# Recognition of a nif-specific ferredoxin III by a helical minibinder

The target, ferredoxin III (nif-specific) from Candidatus Woesearchaeota: MAELSIISLKVQTSITKAGKLWIPKYFLGCDEDKCISCGQCVQTCPRGVLKLDRIGTRIVSTISDPDNCIGCTACMNACKNQCIICAAKRL

The starting binder, 86 residues long: SLEEIEMQAEEIAATAFMLYQIVKKDKGDSEEIREMFKEIIRLAIKILNSSDEEEKLELLEKLREKMGKFMKKAKKFKRARRFMNS

Modelled complex:
């Protein structure tokens, strides 16, 4: 638990124009074994930071510009094979 | 609970992602380190996608072990060591 205390409730938050608090969750990666290279995550990304890339023998989703990801989770939600993980950014 | 296990998996994956970005900047982007990071991500996704608490716990133990090995490899890089110590 001590190790987890440095990450506990100290994550980056954001506020909508309506004033509602939310927690952005940023793209971390893709499960290569499940990815079918369909490109839905790439198409839905509002910042255009994802691409299909060859890694080893697979063509999978990768992030080309992590700093420009806004943490909206559109990529994870669009993935029908549940291949994508997004997570909050620790402060 | 299932939610607590998922939160821990997300935290480990996020930490590994940050550490991997740092290692890449120090020109530590070897095939070995890249494959270790991918295994952490794959395992975290399996944990999130499981509906069985016992399976999640077993996978979480494996994830912790893989993260430990990943951190040992990352120690070779100065900025990575500083990140882990902060």
């Amino acid at each position: 638990m001590a190790e987890l205390s440095i990450i506990s409730l100290k994550v980056q938050t954001s506020i909508t124009k309506a004033g509602k608090l939310w927690i952005p969750k940023y793209f971390l990666g893709c499960d290569e074994d499940k990815c079918i290279s369909c490109g839905q995550c790439v198409q839905t990304c509002p910042r255009g930071v994802l691409k299909l890339d060859r890694i080893g023998t697979r063509i999978v989703s990768t992030i080309s510009d992590p700093d420009n990801c806004i943490g909206c989770t559109a990529c994870m939600n669009a993935c029908k094979n549940q291949c994508i993980i997004c997570a909050a950014k620790r402060l | 609970s299932l939610e607590e296990i998922e939160m821990q998996a997300e935290e480990i994956a996020a930490t590994a992602f940050m550490l991997y970005q740092i290692v890449k900047k120090d020109k530590g982007d070897s095939e070995e380190i890249r494959e270790m990071f991918k295994e952490i991500i794959r395992l975290a996704i399996k944990i999130l996608n499981s509906s069985d608490e016992e399976e999640k716990l077993e996978l979480l133990e494996k994830l912790r072990e893989k993260m430990g090995k990943f951190m040992k490899k990352a120690k070779k890089f100065k900025r990575a060591r500083r990140f882990m110590n902060s």

The site centred on target strands carrying L28, I85 and A87, bordered by the N-terminal loop, K25 and the acidic loop at D31 and E32. Binder helix 1 ran from the target's N-terminal loop to its P66, while helix 2 crossed the strands and met the acidic loop.

All structures and effects on binding here were computed, and none was measured. Each mutant was built on the running best, initially the starting binder, and compared with it.

## Q8R and R42F

Introducing Q8R and R42F was predicted to lower binding sharply. In helix 1, R8 lost the glutamine's contact with target L4. In helix 2, F42 still touched target D31, but offered an uncharged ring to an acidic loop. Either change could have been responsible.

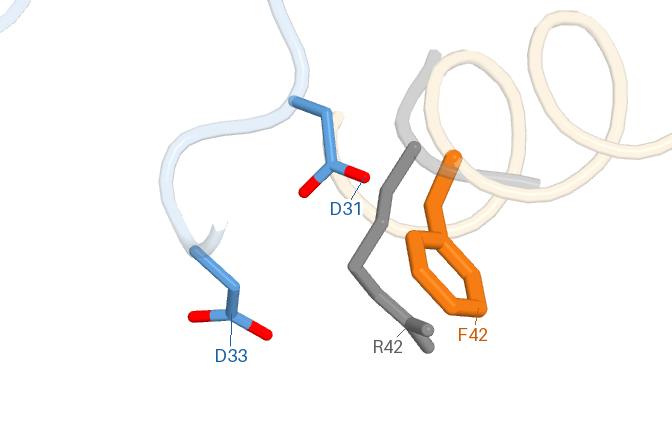
R42F beside target D31 and D33, with the old side chain gray, the new one orange and target residues blue. These views use one predicted model apiece and draw its polar contacts as dashes; the text follows the consensus of the predictions, so the two can differ.

## K38G and A44L

With K38G and A44L in helix 2 came a steep decline in predicted binding. Glycine, a poor helix former, gave up the lysine's salt bridge to target E32 and its contact with I55. L44 pressed against target I85, which alanine had only grazed, but the binder shifted and its E10 lost a salt bridge to target K25. Lost pairing and added bulk were both plausible causes.

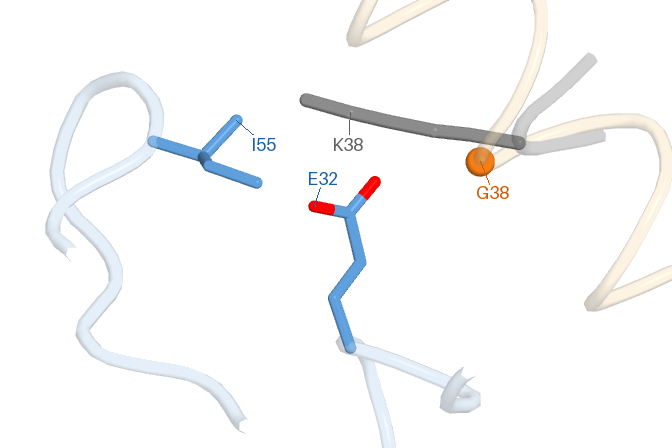
K38G with target E32 and I55.

## E11N and I45V

The changes E11N and I45V were made, and computed binding stayed about the same. N11 left target I7 and only brushed R90. The smaller V45 kept target D31, C83 and I85 but lost C30 and I84. Binder I41 now reached target C30, perhaps compensating. Neither change was kept.

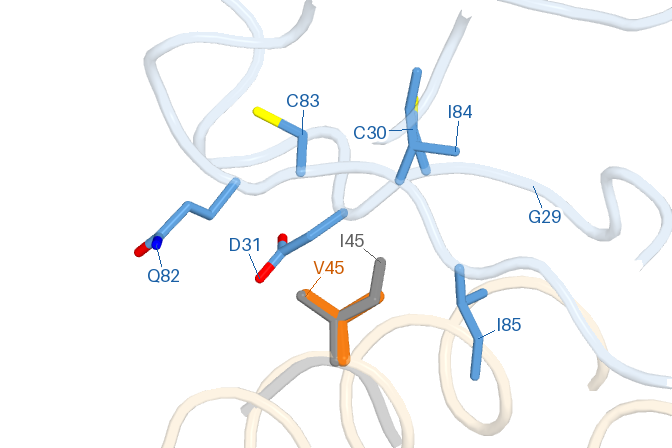
I45V with target G29 to D31 and Q82 to I85.

## I45M and L48V

In the modelled complex, the I45M and L48V mutant was strongly affinity-reducing. M45 retained the isoleucine's partners except target C30, V48 drew back from target I85, and binder N49 lost its hydrogen bond to the target Q82 backbone. A flexible methionine beside a shortened neighbour may have seated this end of helix 2 poorly.

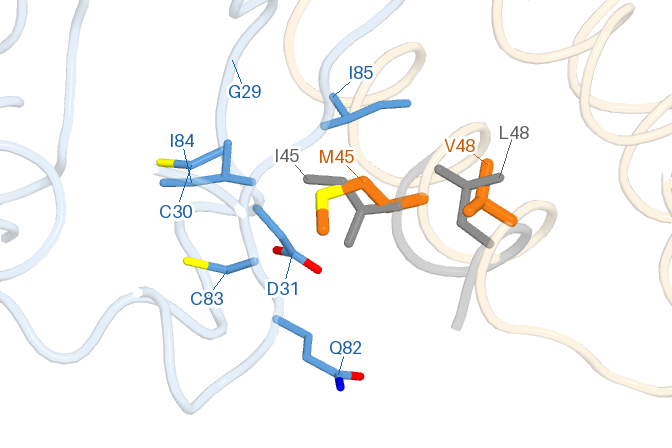
I45M and L48V with target G29 to D31 and Q82 to I85.

## E11Q

Introducing E11Q was predicted to raise binding. The glutamate had rested against target I7; glutamine met L9 and V11 and hydrogen-bonded to the A88 backbone. Binder M7 and Q8 also gained target L9, and binder I12 gained target I7. A neutral amide of the same length probably suited these nonpolar surroundings, and it could donate a hydrogen bond. This mutant became the running best.

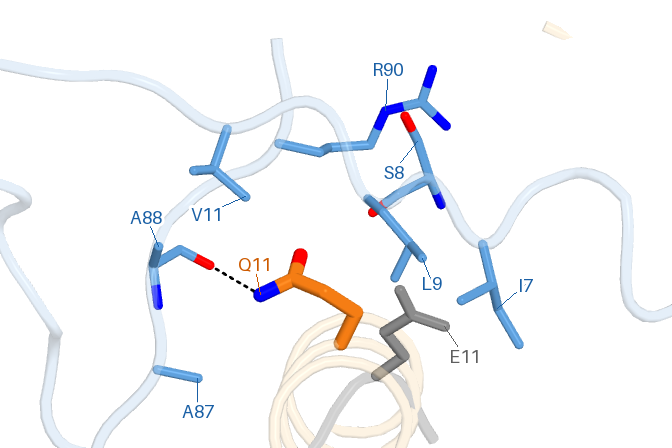
E11Q with target I7, L9, V11, A88 and their neighbours.

## T15V

T15V brought a decline in predicted binding. Threonine had touched target I6 and I7, whereas valine kept only I6, and binder M7, Q8 and Q11 all lost target L9. The two side chains are similar in shape, so the hydroxyl may have helped position the target's loop, although no hydrogen bond was identified.

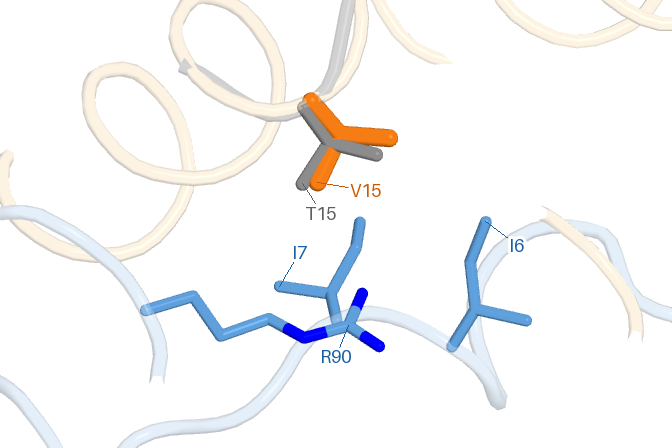
T15V with target I6, I7 and R90.

## I12V

A single change was made, I12V, and the computed outcome was essentially no shift in binding. Valine touched target I7 as isoleucine had, suggesting that the extra carbon contributed little. The running best kept I12.

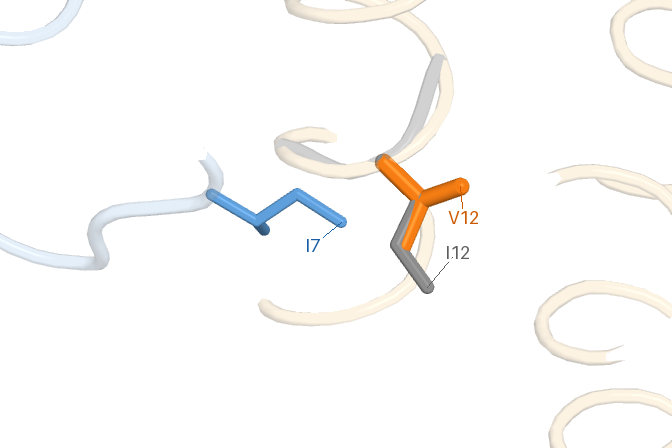
I12V with target I7.

## E10F and T15K

The E10F and T15K mutant was predicted to lose much affinity. It could not be placed reliably on the target, so its contacts were unknown. Phenylalanine removed the charge that had paired with target K25, and lysine put a long, charged chain where threonine had met target I6 and I7. Either might have disrupted helix 1's fit.

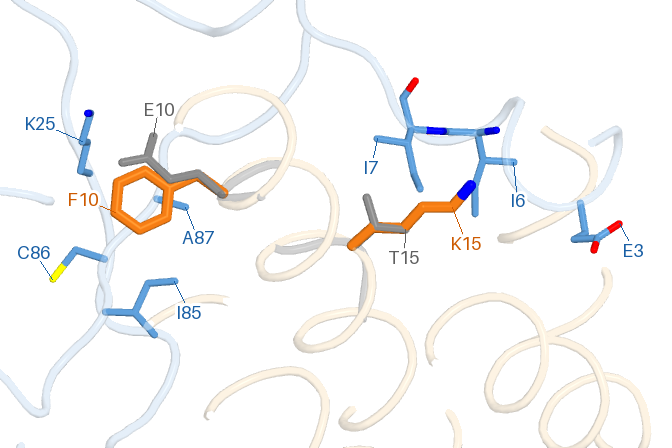
E10F and T15K laid onto the earlier design's pose, with target I6, I7, K25 and A87 among the residues drawn.

## E10R

Introducing E10R lowered predicted binding. Arginine kept the contact with target A87 and added a hydrogen bond to the C86 backbone, but replaced the salt bridge to K25 with two adjacent positive charges. Binder Q11 also lost target V11 and its bond to A88. The new hydrogen bond apparently did not repay the charge reversal.

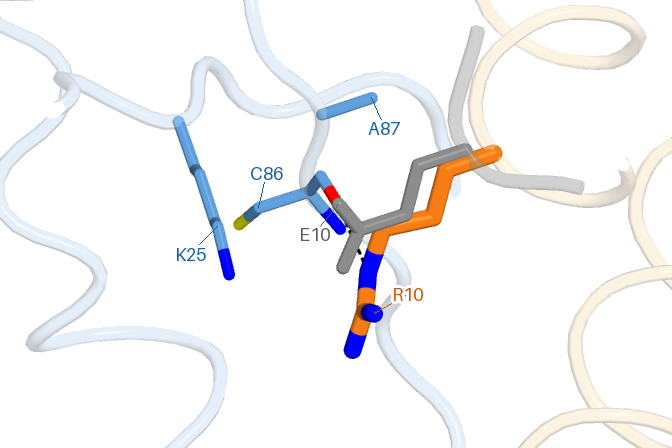
E10R with target K25, C86 and A87.

## A14S and K38R

Together, A14S and K38R gave an improvement in modelled binding. Serine preserved the alanine's contact with target L28 and added a hydrogen bond to the A88 backbone. Arginine maintained the salt bridge to target E32 and reached I55, while binder R42 also met target E32. Each offered a plausible gain, and neither was tested alone. Both were carried forward in the new running best.

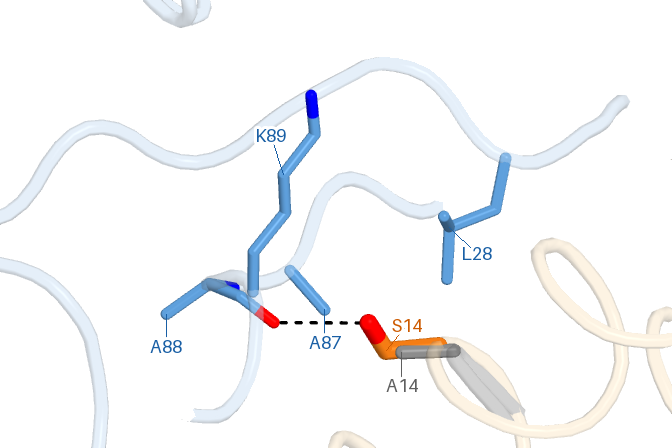
A14S with target L28, A87, A88 and K89.

## L48Q and R64G

The changes L48Q and R64G left computed binding about where it was. Q48 retained only a slight touch on target I85, and G64, in helix 3, largely gave up target L4. Both contacts thus seemed peripheral, which argued against blaming the earlier I45M and L48V result on position 48's lost contact alone. Neither change was kept.

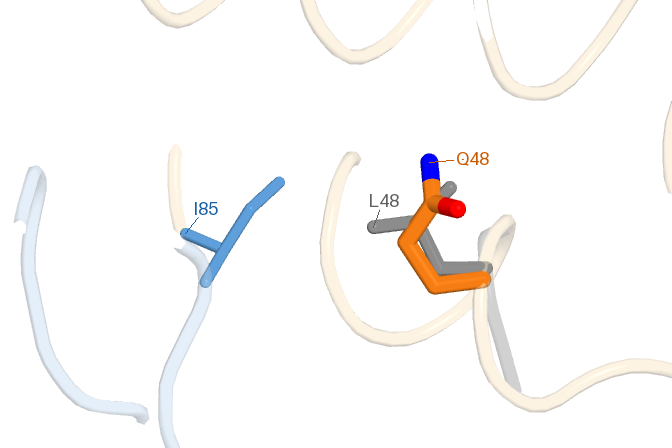
L48Q with target I85.

## K72L

In the modelled complex, K72L was affinity-neutral. Neither lysine nor leucine at this helix 3 position made lasting contact with the target, so the added hydrophobic surface had no partner. The running best was unchanged.

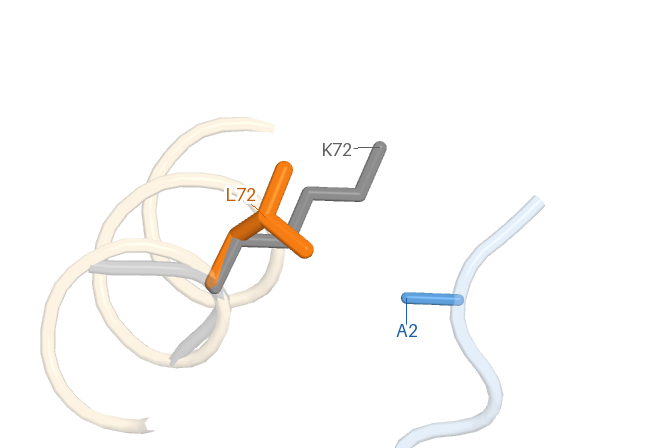
K72L with target A2.

## R42D

Introducing R42D was predicted to lower binding greatly, and no dependable bound arrangement emerged. Arginine had lain against target D31 and formed a salt bridge with E32. Aspartate would bring a negative charge to that acidic loop. Loss of the favourable charge could also explain the earlier mutant containing R42F.

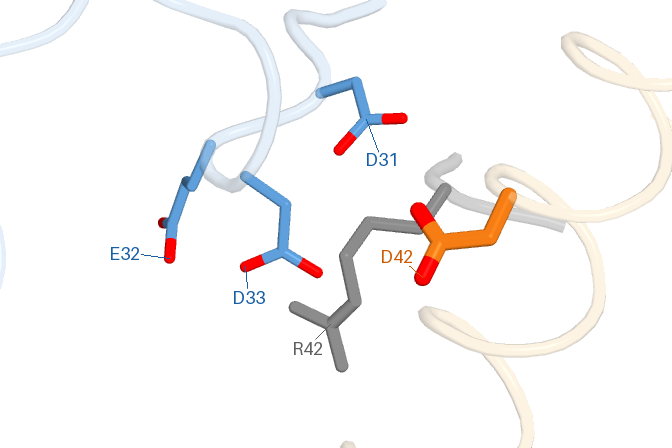
R42D with target D31, E32 and D33.

## E10V and I12L

With E10V and I12L, predicted binding declined. V10 still touched target A87 but could not pair with K25, and L12 lost target I7. Binder S14 also lost its hydrogen bond to target A88. The two changes could not be separated, although every mutant lacking E10 had fared worse.

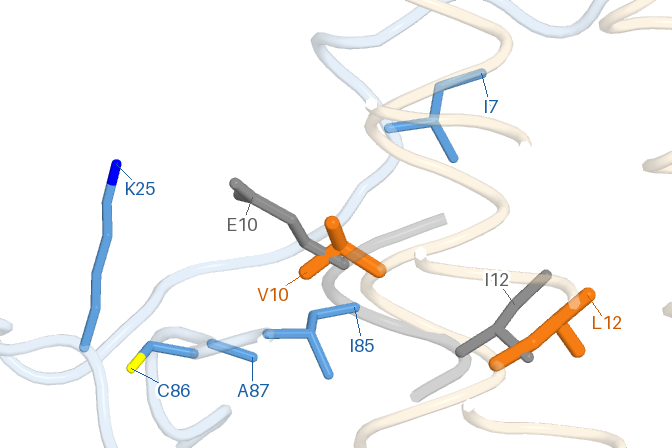
E10V and I12L with target I7, K25 and I85 to A87.

## Q11N and F83P

The changes Q11N and F83P were made, and the outcome was weaker computed binding. The shorter N11 traded target L9 and V11 for R90. In helix 4, helix-breaking proline abandoned the phenylalanine's contact with target I6. Binder I12 and T15 also lost their hold on that target loop, which either change might have loosened.

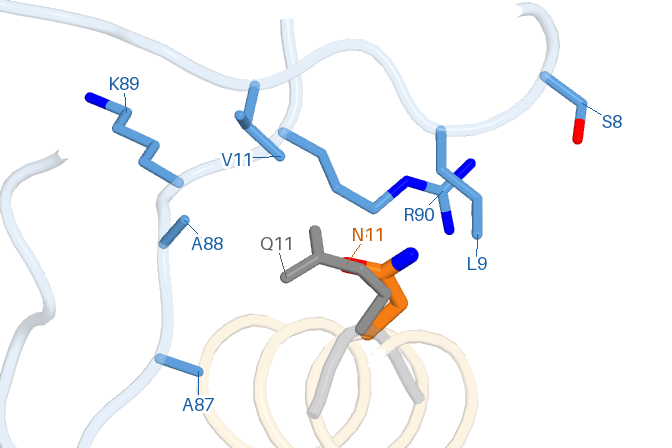
Q11N with target L9, V11, R90 and their neighbours.

## F17K and N49D

The F17K and N49D mutant was strongly affinity-reducing in the model, and the binder moved on the target. F17 had covered target L28, I63 and P66; lysine kept only L28, adding a bond to its backbone. D49 exchanged the hydrogen bond to target Q82 for a salt bridge with K34. The new polar contacts apparently did not replace the old fit.

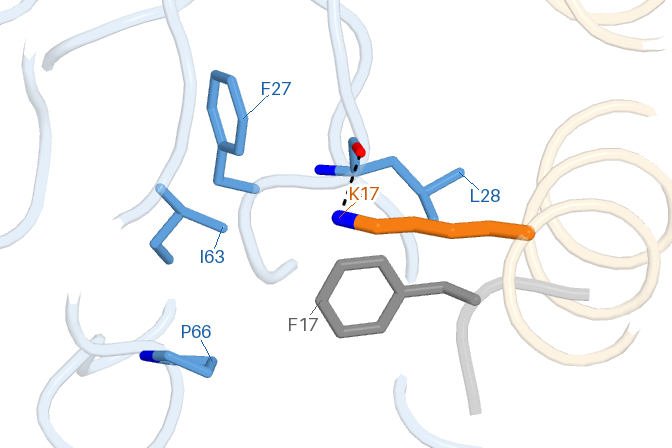
F17K with target F27, L28, I63 and P66.

## S14Y and M71Y

Introducing S14Y and M71Y reduced predicted binding. Y14 retained target L28 and reached K89 and R90, but lost the serine's hydrogen bond to A88. In helix 3, Y71 gave up the methionine's contacts with target L4 and I6. Helix 1 also lost contacts with that loop, suggesting that one or both rings fitted poorly.

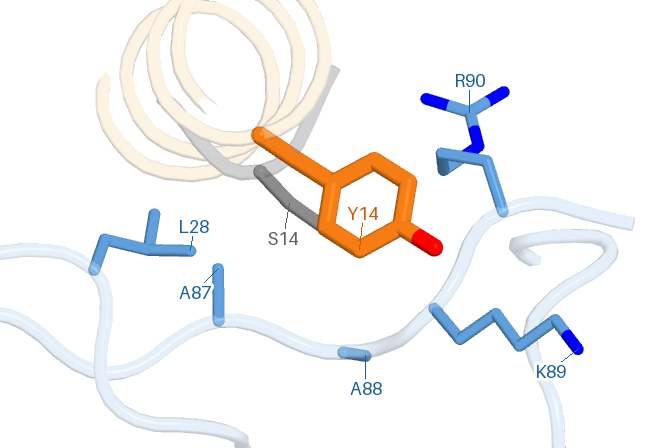
S14Y with target L28 and A87 to R90.

## What the target asked of a binder

The best design overall carried E11Q, A14S and K38R, and was predicted to bind far better than the starting binder.

Its sequence: SLEEIEMQAEQIASTAFMLYQIVKKDKGDSEEIREMFREIIRLAIKILNSSDEEEKLELLEKLREKMGKFMKKAKKFKRARRFMNS

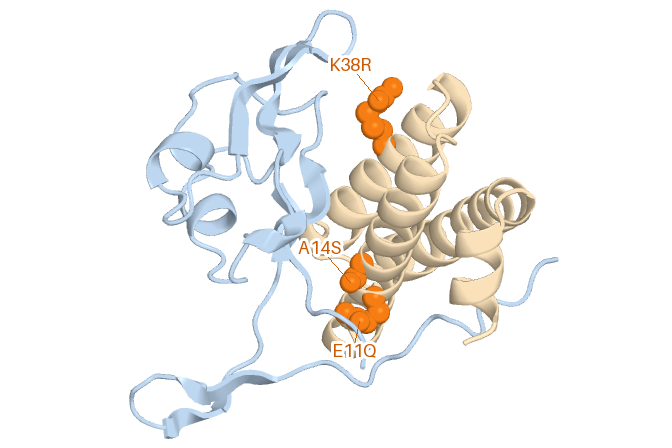
The whole final complex, with the target pale blue, the binder pale orange and side chains that differ from the start as orange spheres.

The predictions favoured complementary charges on either side of the site: binder E10 opposite target K25, and binder R42 and a basic residue at 38 opposite the acidic loop. Charge reversal at 10 or 42 was unfavourable even on its own.

Along helix 1, they favoured neutral polar side chains of suitable size: Q11 against target L9 and V11, T15 against target I6 and I7, and probably a small hydrogen-bond donor at 14, facing the target A88 backbone. Position 12 accepted isoleucine or valine.

Binder F17, I41 and I45 supplied the nonpolar core over target L28 and I85, N49 bonded to the target Q82 backbone, and M71 and F83 covered target I6. Evidence for these came from contacts or paired changes and was less direct. Positions 48, 64 and 72 appeared more forgiving. The predictions argued against mutants that put charge on the nonpolar patches, bulk at 14 or 44, or proline at 83, though each such change had a companion that may have shared the cost.